Minibinder design against an archaeal GNAT family N-acetyltransferase

The binder covered a patch of an archaeal GNAT family N-acetyltransferase made up of one helix, the edge of a strand and nearby loops. This surface presented several arginines, a glutamate and a few small or aliphatic side chains. All structures and binding effects described here were computed, and none was measured.

Target sequence: MSLAIEPARDELALVRRLLAANGLPHADVHDKPQAFHLIHRADELVGAAGLEIHDPHALLRSLVFRPRHRGHGHGTEICRRLERRAQTQDVQTMYLLTTTAAGFFRQRGYEVIKRTAAPAAIQRTSEFSKLCPASATCMAKPLDSSSTNRGR

Starting binder, 90 residues: PFDFRVLFDDGKTKAAGRELRRYLKGKSDEELQAIWDEQMRRIGPLLTPEDADDLYEFVMALARMPDSEIEQLVGELERFMKRVRRRLAQ

Co-folded model of the target and the binder:
Amino acid sequence: MSLAIEPARDELALVRRLLAANGLPHADVHDKPQAFHLIHRADELVGAAGLEIHDPHALLRSLVFRPRHRGHGHGTEICRRLERRAQTQDVQTMYLLTTTAAGFFRQRGYEVIKRTAAPAAIQRTSEFSKLCPASATCMAKPLDSSSTNRGR
Amino acid sequence: PFDFRVLFDDGKTKAAGRELRRYLKGKSDEELQAIWDEQMRRIGPLLTPEDADDLYEFVMALARMPDSEIEQLVGELERFMKRVRRRLAQ
Repeated sequence: MSLAIEPARDELALVRRLLAANGLPHADVHDKPQAFHLIHRADELVGAAGLEIHDPHALLRSLVFRPRHRGHGHGTEICRRLERRAQTQDVQTMYLLTTTAAGFFRQRGYEVIKRTAAPAAIQRTSEFSKLCPASATCMAKPLDSSSTNRGR
Repeated sequence: PFDFRVLFDDGKTKAAGRELRRYLKGKSDEELQAIWDEQMRRIGPLLTPEDADDLYEFVMALARMPDSEIEQLVGELERFMKRVRRRLAQ
């Protein structure tokens, strides 16, 4: 059964609780209702993810899975699908902060950068400016390398 | 030590949730996990896998959310436990 990624809509309280339970920033969830998604498999809640569009950039945040649903390759699949979603909105680069998953994201093609090298719009997000600890690693990945050609 | 079975007592869930918050607050992640694992030996058989996932998140959120959010969380826990009790009565 494939994963469904859908906007959280009226279930932002559930997103907030799930993030809090996993020690993730959650104070701004209700301020950004369009950014948060719930992930289901056969109607069972598997996790959540956030994608903030700051054209031509995006911020991947709050990627979390329930313990029973970890270790099944879901993180890789959700990253791939969110990156494609960002590409369809002409996003050129995806950014994120992580304290514990830099190796996972490096295998996904993300590279470590300084926080100050991120675009100003990304630096001003709540995640970068207020919510994540200063020790979190900033990573970036160029998107659209396969769909871009000079005549298109 | 806190006994999670008190959460299942009809009419007592909110008070039990507040007491559970007091018991969990300030504990390390390792301590919280040990408490959960021990309690699940007792209450795990009463829960579907999905209910256990939900309860885990309530427990960890009770430990981690700021004081200002606890009353809302306790209200959500009460509604959840009403659903659990209905399933157990079937």

The starting binder engaged the target mainly through its fourth and fifth helices. The fourth ran past the target's Glu44, Arg66, Arg68 and Ala21, while the fifth faced the target's Arg16 and Arg17. Each step mutated the baseline, meaning the best design up to that point, and was compared with it.

Step 1. Arginine in place of the binder's Pro49, scored against the target, gave a predicted gain in affinity. Proline had rested against the target's Arg68 from the fourth helix, and arginine kept that contact despite bringing two positive charges close together. Elsewhere, binder Glu69 gained a hydrogen bond to target His26. A small adjustment of the pose may have helped, though the local contacts offered no clear reason. Arg49 entered the baseline.

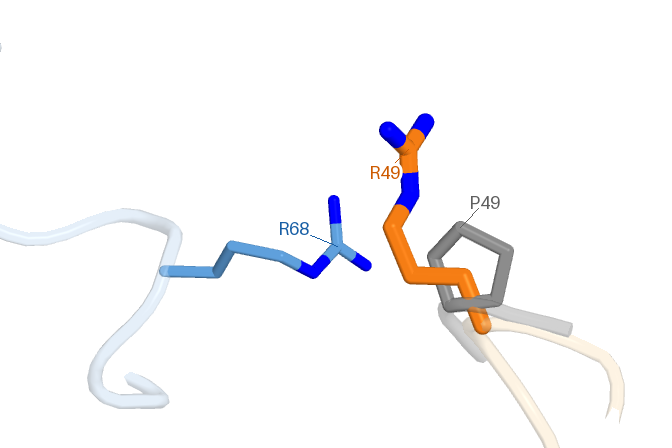
Arginine in place of Pro49 beside target Arg68, with the old side chain in gray, the new one in orange and target residues in blue. In every panel, a dashed line is a polar contact in that particular model; the description keeps to bonds found in a majority of the models.

Step 2. With serine in place of Asp53 and methionine in place of Glu76, predicted affinity fell sharply. Binder Asp53 had formed a salt bridge with target Arg68, while lying near the like-charged Glu44, and binder Glu76 had paired with target Arg16 and Arg17. The variant could not be placed reliably on the target. Losing acidic anchors on both helices was a plausible cause, but their effects could not be separated. Both mutations were dropped.

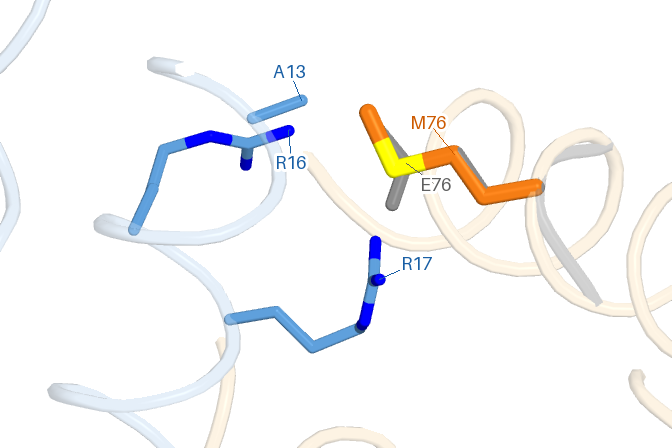
Methionine in place of Glu76, overlaid on the earlier design's pose, with target Ala13, Arg16 and Arg17.

Step 3. The variant with aspartate in place of Glu57 was predicted to bind more avidly than the baseline. Glutamate had touched the target's Leu18 and Ala21 and formed a salt bridge with its Arg66. Aspartate, one methylene shorter, gave up Leu18 but kept the other two. It may have held the same charge pair with less crowding or less flexibility to lose. Asp57 was carried forward.

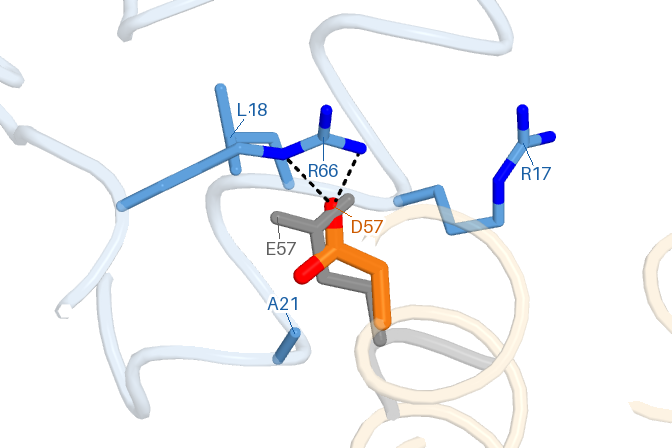
Aspartate in place of Glu57, with target Arg17, Leu18, Ala21 and Arg66.

Step 4. Leucine in place of Arg49 likely disfavored complex formation, and by a wide margin in the prediction. Leucine still lay against target Arg68 and removed the pairing of like charges, so these contacts did not explain the loss. With both proline and leucine faring worse, the position appeared to suit a long, charged side chain better than a nonpolar one. Arg49 stayed.

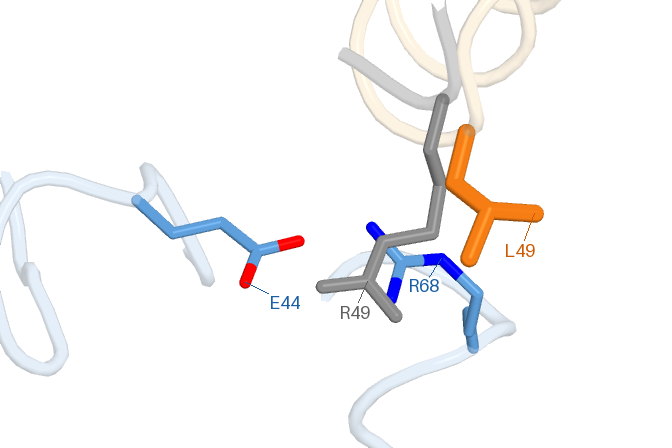
Leucine in place of Arg49, with target Glu44 and Arg68.

Step 5. Methionine in place of Glu50 brought a gain in computed affinity. The binder's glutamate had only grazed target Glu44, whereas methionine settled against it. A neutral, flexible side chain could presumably make this contact without the repulsion between two carboxylates. Met50 joined the baseline.

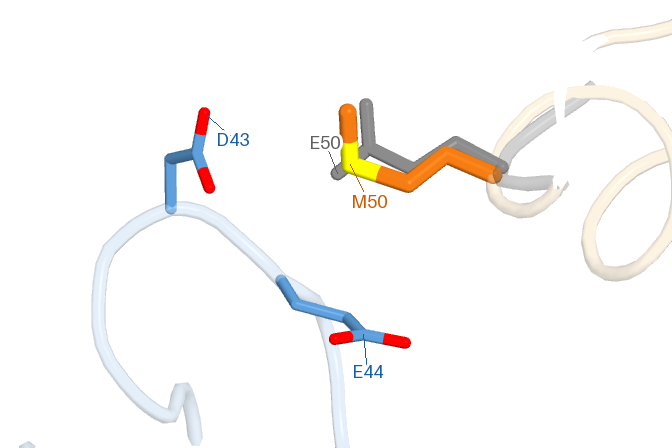
Methionine in place of Glu50, with target Asp43 and Glu44.

Step 6. With alanine in place of Glu30, predicted affinity held roughly level. This position, in the binder's third helix, made no lasting contact with the target as either residue, which fitted the lack of effect. The baseline kept Glu30.

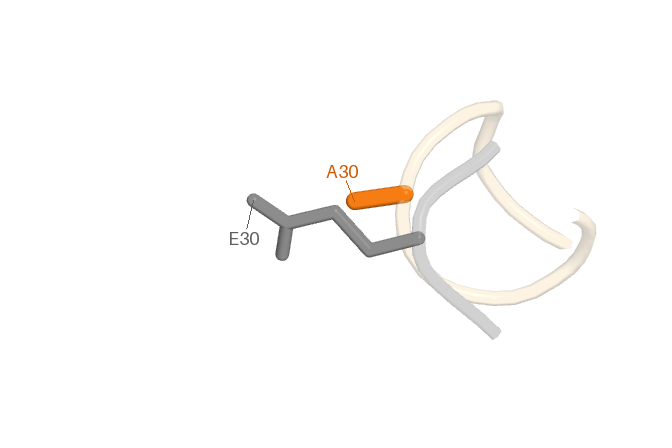
Alanine in place of Glu30, with no target residue close enough to be drawn.

Step 7. The variant with glutamate in place of both Asp53 and Asp57 was expected to bind far less avidly than the baseline. Asp53 had paired with target Arg68 and leaned on Arg66, while Asp57 had paired with Arg66 and touched Ala21. No dependable pose emerged, although both charges were preserved, suggesting that side-chain length mattered here. Earlier designs had docked with Glu57, which cast some suspicion on Glu53 or the combination, but Glu53 was not tested alone. Both aspartates were retained.

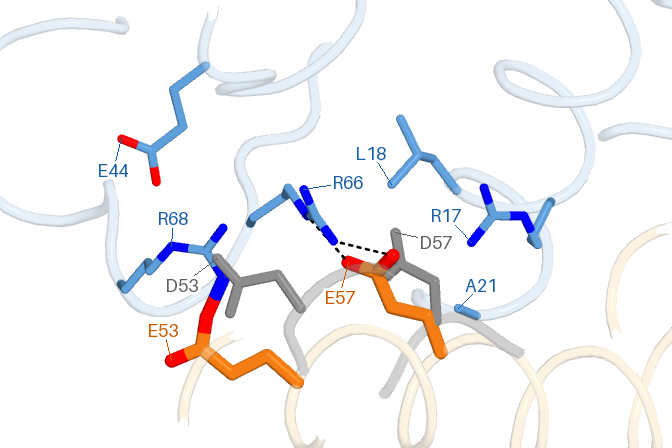
Glutamate in place of Asp53 and Asp57, with target Arg17, Leu18, Ala21, Glu44, Arg66 and Arg68.

Step 8. Asparagine in place of Gln39 likely left complex formation about as it was, according to the prediction. Neither amide made a persistent contact with the target from this site in the binder's third helix, so shortening it had little to alter. The mutation was not adopted.

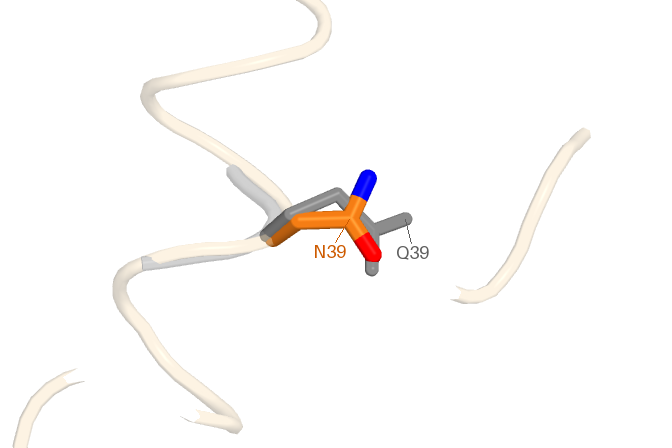
Asparagine in place of Gln39, with no target residue near enough to appear.

Step 9. Glutamate in place of Asp54, together with threonine in place of Glu76, gave a large predicted loss in affinity. The longer acid at binder position 54 switched its salt bridge from target Arg66 to Arg17. Threonine only brushed Arg17, with which Glu76 had paired, and binder Glu69 lost its hydrogen bond to target His26. The new charge pair apparently did not make up for the disrupted network, though neither mutation could be blamed individually. The baseline stood.

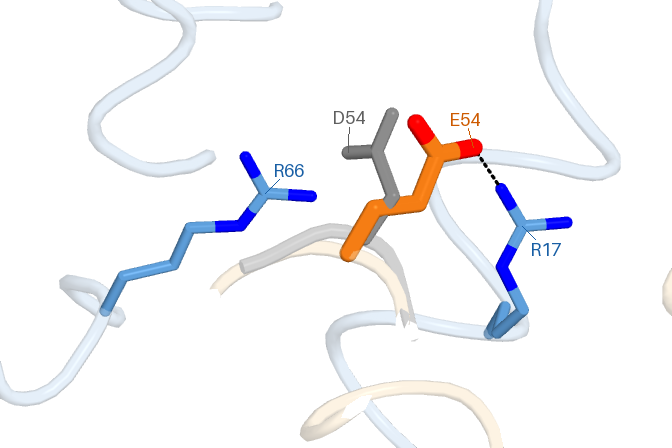
Glutamate in place of Asp54, with target Arg17 and Arg66.

Step 10. As a result of proline in place of Phe58, computed affinity dropped steeply. The binder's aromatic ring had lain against target Arg17, and the variant had no trustworthy docked position. Proline removed that broad surface and, lacking a backbone NH, probably also distorted the fourth helix, which carried many of the contacts. Phe58 was kept.

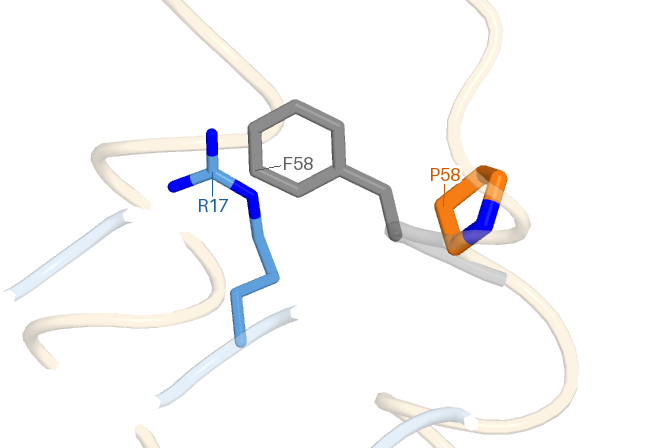
Proline in place of Phe58, overlaid on the earlier design's pose, with target Arg17.

Step 11. The variant with glutamine in place of Arg64 and tryptophan in place of Glu69 was predicted to bind much less avidly than the baseline. Binder Arg64 had hydrogen-bonded to the backbone of target Ala21, and Glu69 had made a salt bridge with target Arg16 and a hydrogen bond with His26. The variant's placement was too uncertain to assign new contacts. Glutamine may have fallen short of the backbone, and tryptophan could not supply a negative charge, but the paired change left their shares unknown. Neither was kept.

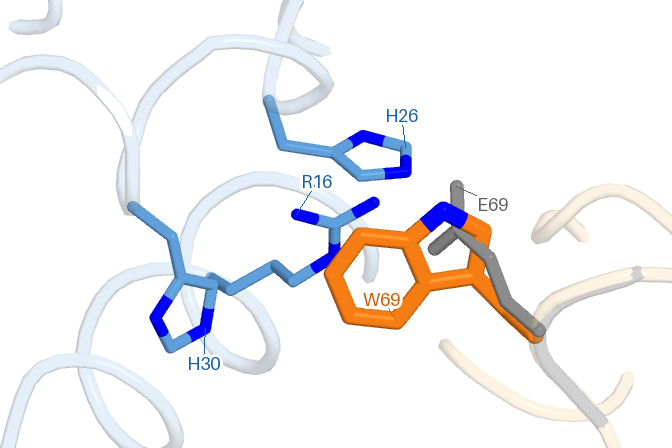
Tryptophan in place of Glu69, overlaid on the earlier design's pose, with target Arg16, His26 and His30.

Step 12. Phenylalanine in place of Glu69 was predicted to disfavor complex formation strongly. Again no reliable pose was found, this time with Arg64 intact. A phenyl ring could reproduce neither the salt bridge to target Arg16 nor the hydrogen bond to His26. Together with the tryptophan variant, this suggested a site suited to a carboxylate and not to aromatic bulk. Glu69 remained.

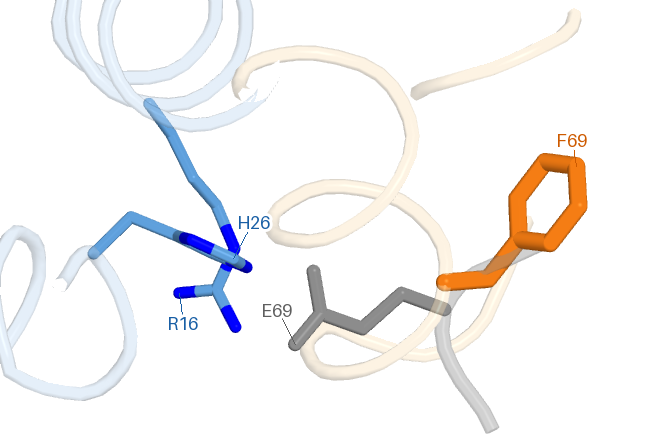
Phenylalanine in place of Glu69, overlaid on the earlier design's pose, with target Arg16 and His26.

Step 13. Arginine in place of Glu76, scored against the target, showed a severe loss in predicted affinity. The mutation put a positive charge where the binder had paired with target Arg17, and the model could not settle on a complex. Repulsion may have compounded the loss of the salt bridge. The need for an acid here also fitted the methionine and threonine variants, although each carried a second mutation. Glu76 stayed.

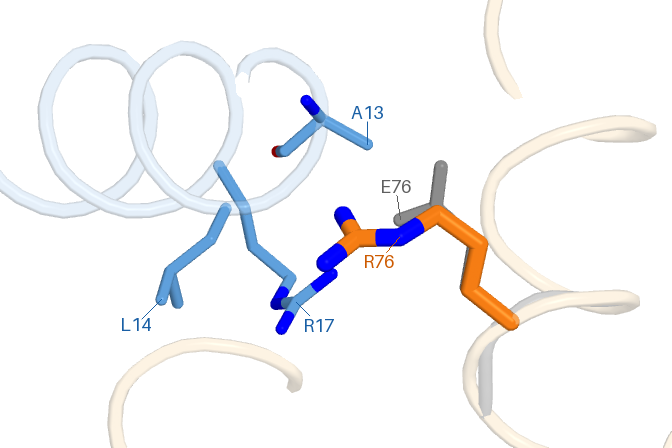
Arginine in place of Glu76, overlaid on the earlier design's pose, with target Ala13, Leu14 and Arg17.

Step 14. With valine in place of Tyr56, predicted affinity decreased. The binder's tyrosine had rested on target Pro67, a common pairing of aromatic and proline rings, whereas valine made no lasting contact. Binder Met50 also lost touch with target Glu44, and binder Asp53 with target Arg66, so the ring may have helped seat this stretch of the fourth helix. Tyr56 was retained.

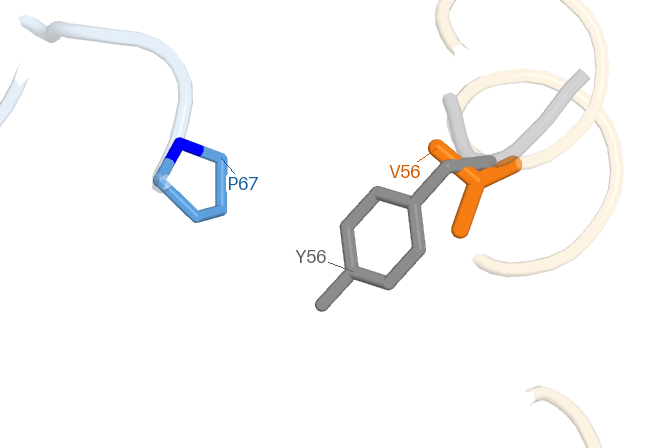
Valine in place of Tyr56, with target Pro67.

Step 15. The variant with glutamine in place of Asp51 and glutamate in place of Gln72 was expected to bind more avidly than the baseline. Binder position 51 had no stable target contact before or after. Position 72, on the fifth helix, went from having none to forming a salt bridge with target Arg16. That bridge was a plausible explanation, but the mutations were not separated, and removing the charge at 51 could also have contributed. Both were carried forward.

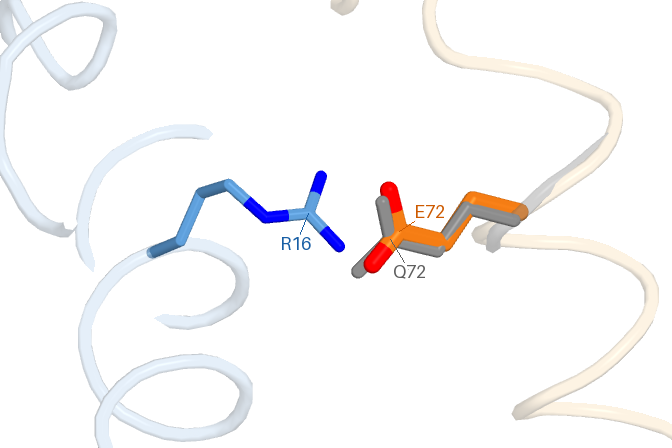
Glutamate in place of Gln72, with target Arg16.

The design from step 15 was the best overall, carrying Arg49, Met50, Gln51, Asp57 and Glu72. It was predicted to bind far better than the starting binder, and its interface was modelled with confidence. In this complex, binder Arg49 also formed a salt bridge with target Glu44, a possible reason for its advantage over proline and leucine.

Final binder: PFDFRVLFDDGKTKAAGRELRRYLKGKSDEELQAIWDEQMRRIGPLLTRMQADDLYDFVMALARMPDSEIEELVGELERFMKRVRRRLAQ

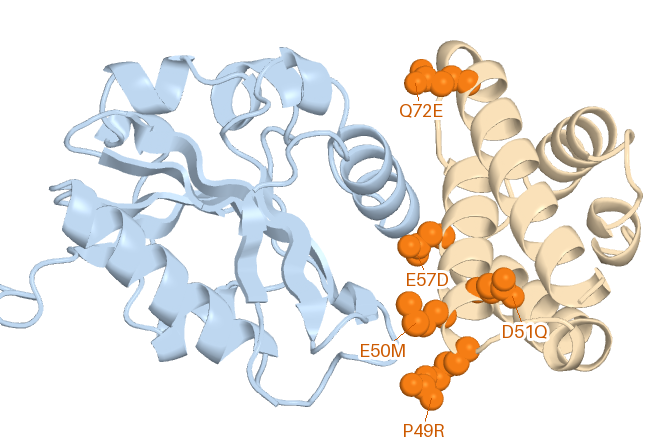
The whole final complex, with the target in pale blue, the binder in pale orange and side chains that differ from the start as orange spheres.

Overall, the predictions favored a binder that met the target's arginines with acids of suitable length. On the fourth helix, these were aspartates at 53, 54 and 57, facing target Arg66 and Arg68. On the fifth, they were glutamates at 69, 72 and 76, facing target Arg16 and Arg17, with Glu69 also reaching His26. The single mutations at 57, 69 and 76 gave the firmest evidence. Near target Glu44, the preferred binder residues were a positive Arg49 and a neutral Met50.

Around these charges, binder Tyr56 covered target Pro67, and binder Phe58 and Leu73 flanked target Arg17. Binder Met60 and Met65 lay over target Ala21 and Ala20, respectively, and binder Arg64 bonded to the Ala21 backbone, although only the two aromatic positions in this group were mutated alone. The predictions argued against neutralizing or reversing the interface acids, lengthening the aspartates, putting leucine at 49, shrinking Tyr56 or placing proline in the middle of the fourth helix.